# Minibinder substitutions against 6-phosphogluconolactonase

The target was 6-phosphogluconolactonase from Gammaproteobacteria.

Target sequence: SFLDHAPAATFIPLVRPGKQLPECVHTANLQATHAEPACLAVMGMGGDGHTASLFPGSTDLPKALASPQPYASLDATGCPGANQWPLRITLTPAGLAPIPTRLLLLRGKQKLDVLQAALAGEDISEYPIRVALQQPGPRLRVHWCR

Starting binder: MYIIVLDDNGDDDFMVIIAKKNSEKANKELQKVIDKFFEKVESSSEDDEDLESIISKLIEALIKFMEKL

This is the structural model for those sequences.
Amino acid sequence: SFLDHAPAATFIPLVRPGKQLPECVHTANLQATHAEPACLAVMGMGGDGHTASLFPGSTDLPKALASPQPYASLDATGCPGANQWPLRITLTPAGLAPIPTRLLLLRGKQKLDVLQAALAGEDISEYPIRVALQQPGPRLRVHWCR
Amino acid sequence: MYIIVLDDNGDDDFMVIIAKKNSEKANKELQKVIDKFFEKVESSSEDDEDLESIISKLIEALIKFMEKL
Repeated sequence: SFLDHAPAATFIPLVRPGKQLPECVHTANLQATHAEPACLAVMGMGGDGHTASLFPGSTDLPKALASPQPYASLDATGCPGANQWPLRITLTPAGLAPIPTRLLLLRGKQKLDVLQAALAGEDISEYPIRVALQQPGPRLRVHWCR
Repeated sequence: MYIIVLDDNGDDDFMVIIAKKNSEKANKELQKVIDKFFEKVESSSEDDEDLESIISKLIEALIKFMEKL
């Protein structure tokens, strides 16, 4: 994998062996406070319009959207777009906002149709990708592949 | 340089966060590197290339660029 070919890079795991999810979230937020600012986010989008782990339908979504912290936990159990791992750590809108370059990579007509639907409204809970489309300042760059 | 990966599932939904010392000038140069990368991908990628492969190649190109900063 490309990770084996990047010796000058430091990879920071969010979920740590032997630690409970709230402790991992706390650690991630502390590290973000002391780390160098992020310069680039490379993002995907699910077929339901989610990005990161901000799933529509999660009972934790309002908490994550309102959080002032860069990271939050989120339970995606029962969410149509979540497949196998219901308990997640997600980047929040607060964590995304200060990143000066945001790149969205999409593939296929279905994803393009979802993005176009997201552009037609403002409710972030309906299409969480709207958090990246609506924030002032940093520009979202979109690359679509067939 | 720091790379944080949020890998959700196989529906091409993911997030990669890259952090390094930089300036507004470096950020503008980074955007040019990204533009040139996708210009090459579009010109050479007539087949359906896997998005994970495109991401891997992009990360490698970014690491090479950032090592020059």

All structures and binding effects described here were computed, not measured in a laboratory.

## Q31S

In the starting design, the first template, binder Q31 on helix 1 lay against target T101 and R141 and hydrogen-bonded to both. Serine left predicted affinity about the same and was not kept. It lost T101 but added a side-chain bond to R141, which may have compensated.

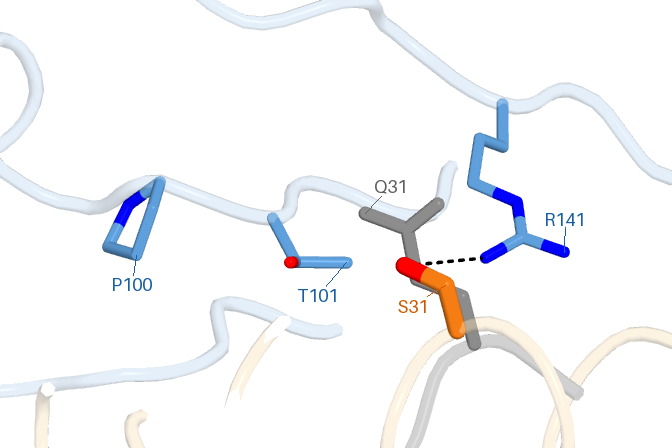
Q31S near target T101 and R141, with the old side chain gray, the new one orange and target residues blue. Dashes in these pictures mark polar contacts in a single prediction; the text counts only contacts that most of the models share.

## L51T/I59V

On binder helix 2, L51 touched target L105 and I59 touched target F2. The variant scored level with the template and was set aside. T51 only grazed target R107 and V59 had no lasting contact, suggesting that neither original contact was essential.

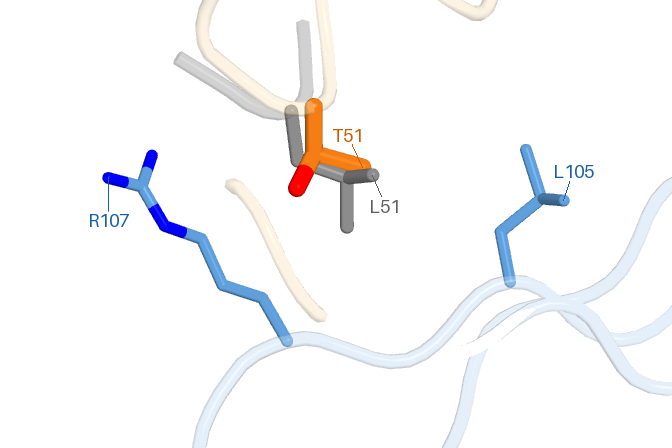
L51T beside target L105 and R107.

## I4L/L6I

Binder I4 and L6, on strand 1, both rested on target L14. Predicted binding hardly moved, so the template stayed. L4 shifted to target I12 and Y71, and I6 to target L91, apparently exchanging comparable hydrophobic contacts.

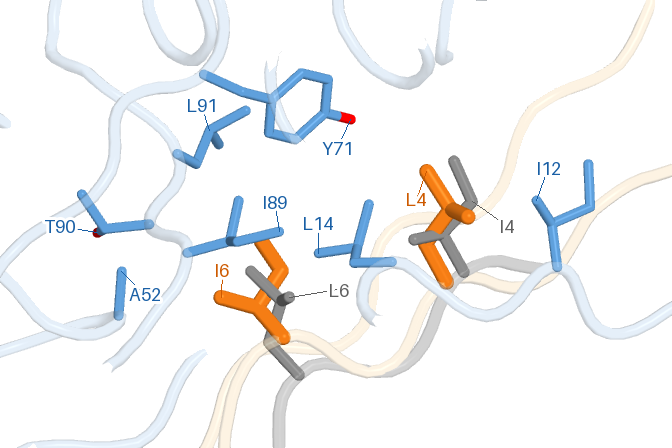
I4L/L6I among target I12, L14, Y71 and L91.

## N9D/E49Q

Both binder positions lay in loops: N9 brushed target N83 and W85, while E49 had no regular partner. The pair was predicted to be neutral and was dropped. D9 hydrogen-bonded to target N83 and formed a salt bridge with target R88, while Q49 stayed free. Burying a charge costs hydration, which may have offset those bonds.

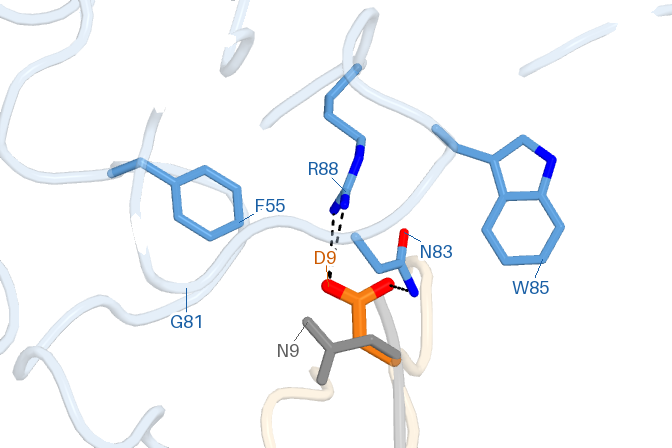
N9D near target N83, W85 and R88.

## D13F/I59P

Binder loop residue D13 sat against target G46 and H50, hydrogen-bonding to the histidine, while I59 touched target F2. This variant was predicted to destabilize the complex and was rejected. It gave no reliable binding pose. Phenylalanine cannot make aspartate's hydrogen bond and proline disrupts helices, so either could have been responsible.

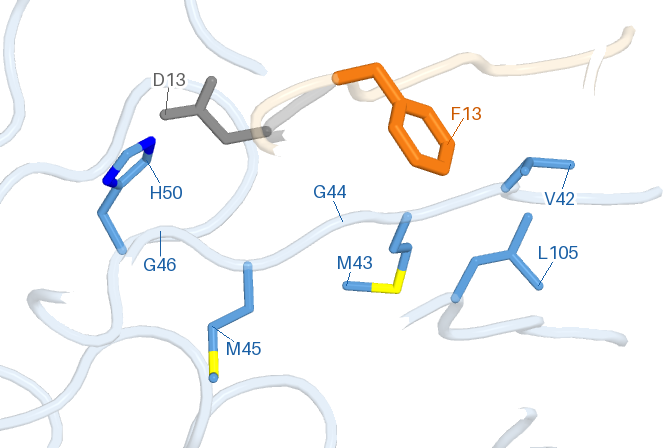
D13F with target G46 and H50.

## Y2D/F38V

Binder Y2 on strand 1 covered target T10 and I12, and F38 on helix 1 lay across target L103, L105 and H143. Predicted binding weakened drastically, and the pair was discarded. The binder could not be placed with confidence. Losing both aromatic rings probably removed much buried surface, though their shares were unclear.

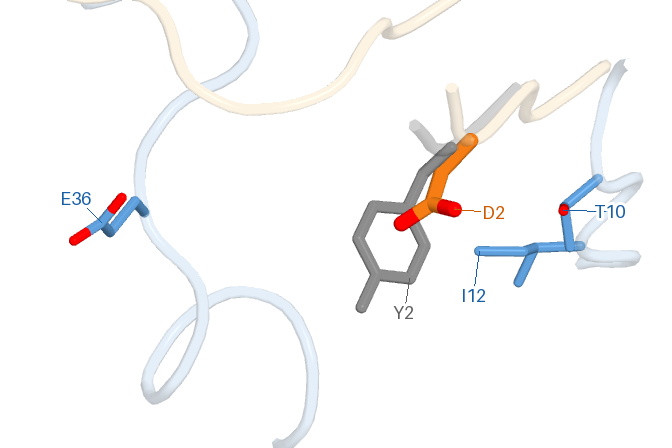
Y2D near target T10, I12 and E36.

## F38A

Here binder F38, the ring on target L103, L105 and H143, was changed alone. Alanine was expected to reduce affinity and was not adopted. Again no dependable pose emerged. A methyl group presumably could not cover this largely hydrophobic patch, which also implicated F38V in the preceding loss.

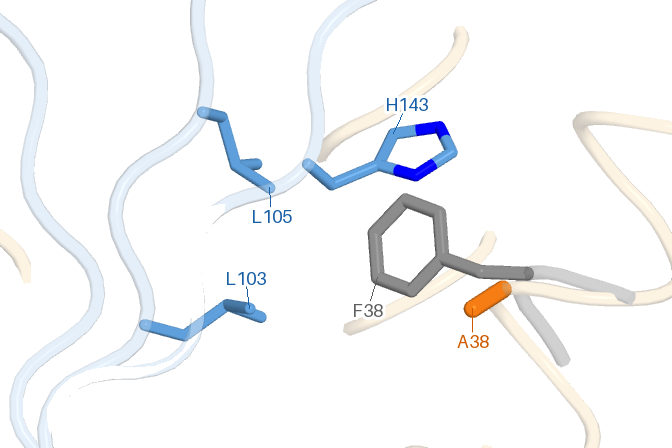
F38A facing target L103, L105 and H143.

## L51V/S56A

On binder helix 2, L51 contacted target L105, whereas S56 made no consistent contact. The score barely changed, and the template stood. V51 moved to target R107 and A56 met target F2 and H5, but binder L62 left target L40. Gains and losses seemingly balanced.

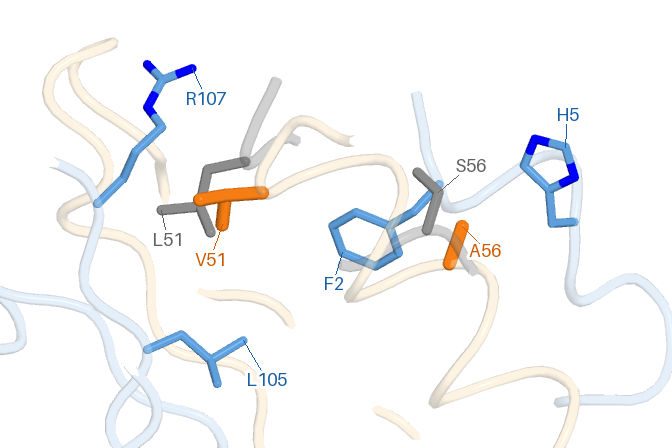
L51V/S56A with target F2, H5, L105 and R107.

## I17V

Binder I17 on strand 2 nestled against target A41 and I99. Valine had little effect on expected affinity and was not retained. One carbon smaller, it only skimmed target A38, L40, L91 and I99, so tight packing here appeared dispensable.

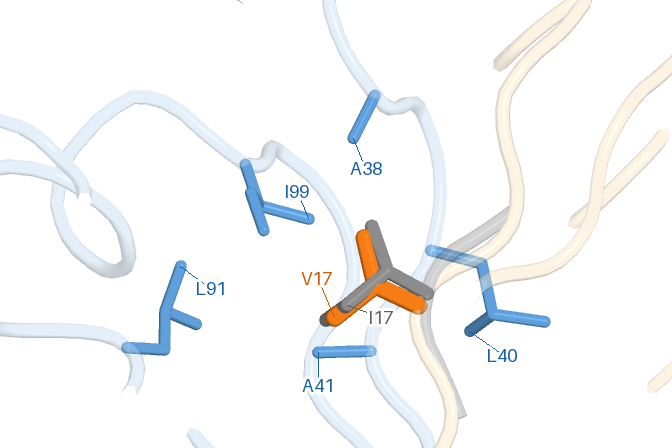
I17V among target A38, L40, A41, L91 and I99.

## Q31N/E60K

Binder Q31 bonded to target T101 and R141, while E60 on helix 2 had no stable partner. Together these substitutions were predicted to stabilize the complex, and the variant became the template.

N31 hydrogen-bonded to both T101 and R141 through its side chain, and K60 reached target H5. Binder N9 also engaged target G81, A82 and N83. The shorter amide may have fitted its partners better, but neither substitution was tested alone.

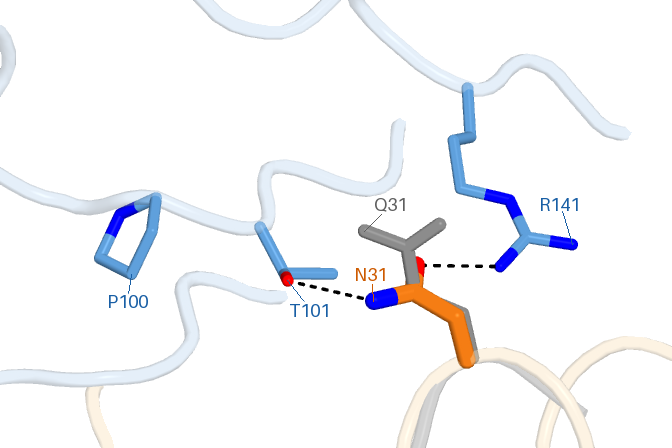
Q31N beside target T101 and R141.

## I3H/V16P

Binder I3 touched target A9 and F11 and paired its backbone with target T10 and I12. Binder V16 paired likewise with target V42. The variant was far inferior by the score and was abandoned.

H3 only touched I12, P16 leaned on target A41 and L91, and the backbone bonds at both positions disappeared. Proline has no amide hydrogen to donate and histidine is a polar replacement for isoleucine, so both strand pairings probably suffered.

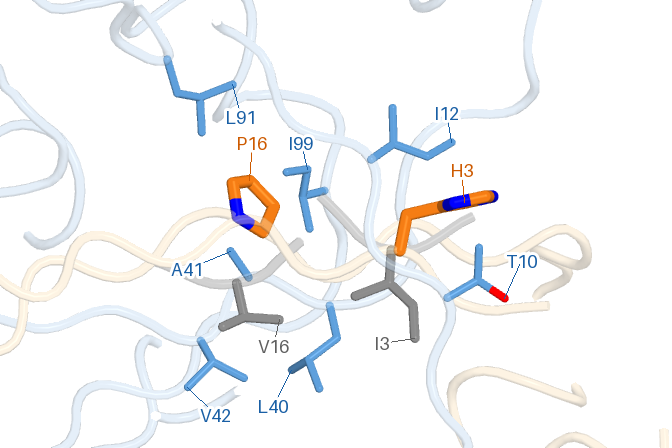
I3H/V16P with target T10, I12, A41, V42 and L91.

## E67Y

Binder E67, late in helix 2, made only glancing contact with target A8. Tyrosine was predicted to weaken binding and was not kept. Its ring settled on A8, but binder N9 lost its contacts with target G81, A82 and N83. That distant loss may have mattered, although the contacts did not explain how it arose.

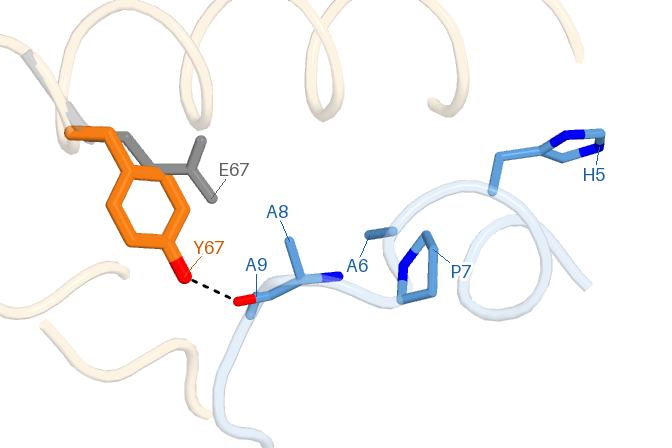
E67Y next to target A8.

## Y2Q

In this template, binder Y2 touched target T10, I12 and E36. Glutamine was expected to enhance affinity and was carried forward. Q2 kept only I12, while binder I18 and M66 gained contact with target C39. Removing the ring may have let the binder settle differently. The result also suggested that Y2D/F38V had suffered from the F38 change or aspartate's charge, rather than from losing tyrosine itself.

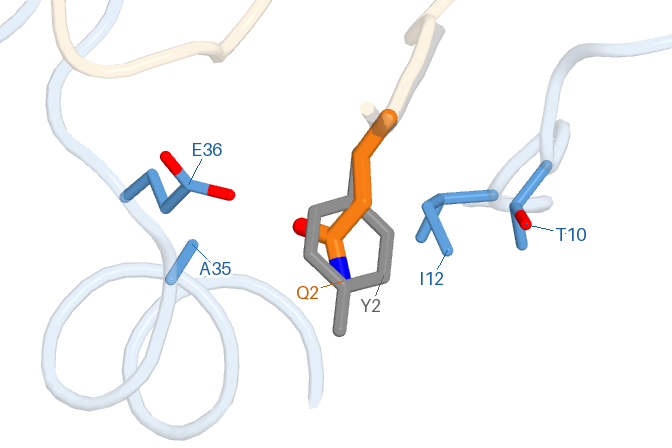
Y2Q near target T10, I12 and E36.

## I3M/V41E

Binder I3 lay on target A9 and F11 within the strand pairing, while V41 on helix 1 had no persistent target contact. A large drop in affinity was predicted, so the template was unchanged.

M3 preserved the backbone bonds but lost F11, and E41 found no partner. Binder D11 also lost its bonds to target G47 and K111. Position 3 may prefer a branched hydrophobic side chain, consistent with I3H/V16P, but glutamate could equally have disturbed the binder's fold.

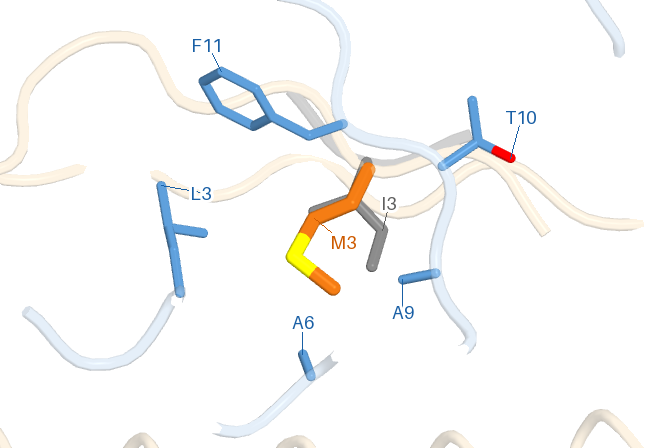
I3M beside target A9, T10 and F11.

## N27Q

Binder N27 on helix 1 scarcely reached target C39 and P100. Glutamine was superior by the score and joined the template. Q27 rested on P100 and hydrogen-bonded to target T101 and the C39 backbone. The extra methylene probably brought the amide within range, outweighing a lost bond between binder N31 and target R141.

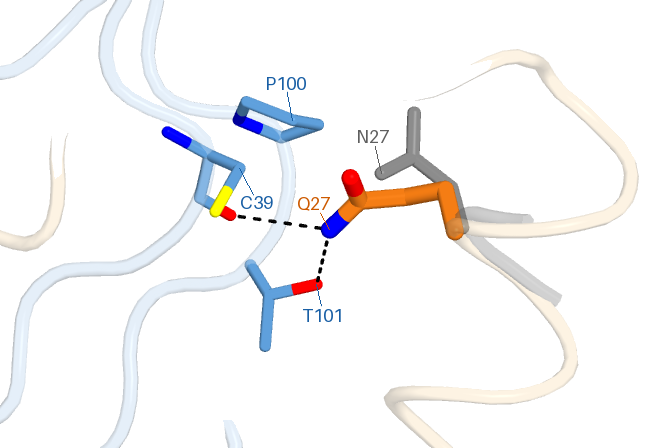
N27Q with target C39, P100 and T101.

## F38L/L51I

Binder F38 spanned target L103, L105 and H143, and binder L51 also touched L105. The pair was predicted to destabilize the complex severely and was rejected.

L38 retained only H143, while I51 contacted target L105, L106 and R107. Since position 51 had tolerated threonine and valine, and F38A had lowered predicted affinity alone, the missing ring was the likelier cause.

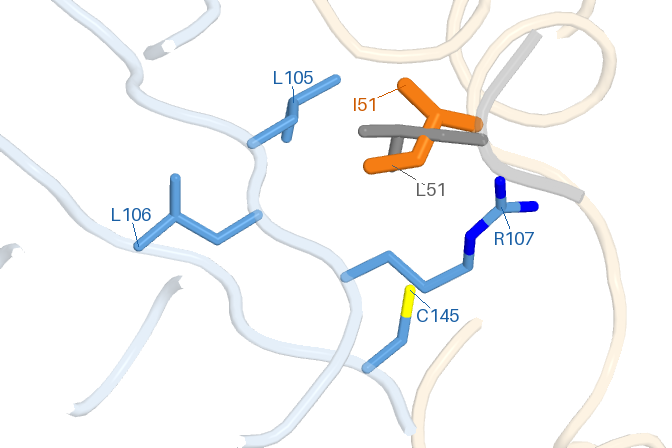
L51I along target L105, L106 and R107.

## M15Q/A19R

On binder strand 2, M15 lay against target M43, A52 and L91, and A19 lightly touched target E36, P37 and A38. These substitutions were predicted to strengthen binding and were kept.

Q15 stayed on A52 and hydrogen-bonded to the backbones of target I89 and L91. R19 extended across target A32, A35, P37 and A38. Satisfying backbone polar groups and covering more surface could both have helped, but their contributions were not separated.

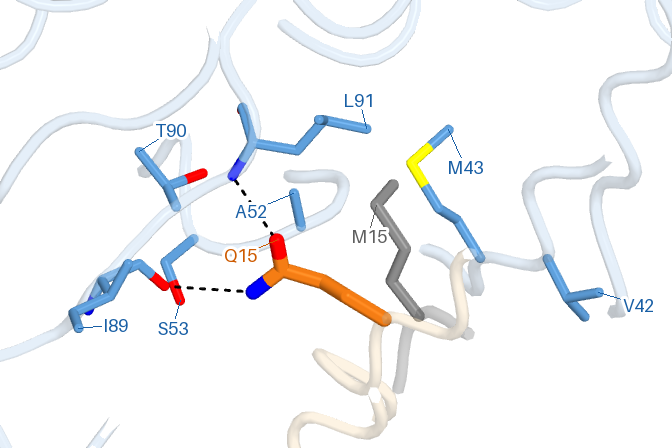
M15Q among target M43, A52, I89 and L91.

## The resulting design

The best design carried Y2Q/M15Q/A19R/N27Q/Q31N/E60K. It was far superior to the start by the score, with a confidently predicted interface.

Final binder: MQIIVLDDNGDDDFQVIIRKKNSEKAQKELNKVIDKFFEKVESSSEDDEDLESIISKLIKALIKFMEKL

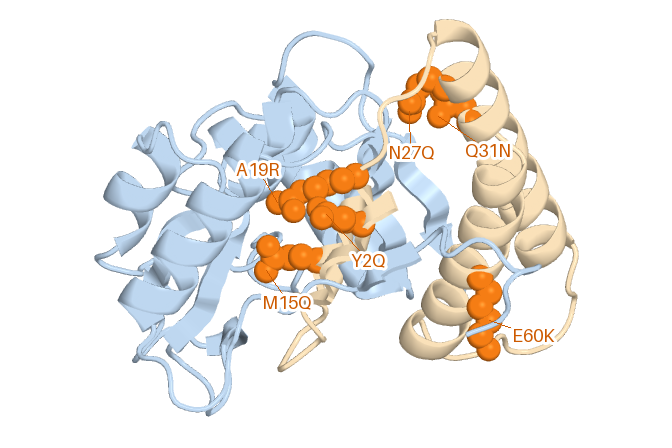
The final complex, with the target pale blue, the binder pale orange and substituted side chains as orange spheres.

## What the target wants from a binder

The predictions favored two backbone pairings: binder M1 and I3 along target A8 to I12, and binder V16 and I18 along target C39 to V42. Isoleucine looked safest at binder position 3, against target F11. The clearest side-chain preference was for binder F38, over target L105 and H143.

Around this core, the predictions favored amides at binder positions 2, 27 and 31, the latter two bonding to target T101. Binder Q15 and R19 were favored as a pair. Acidic binder residues supplied salt bridges, D11 and D12 to target K111, D13 to target R88 and D35 to target R141, though none was tested alone.

Binder positions 17 and 51 tolerated smaller side chains. The predictions argued against shrinking binder F38, placing tyrosine at 67, and combinations that put proline into the binder's paired strand or second helix.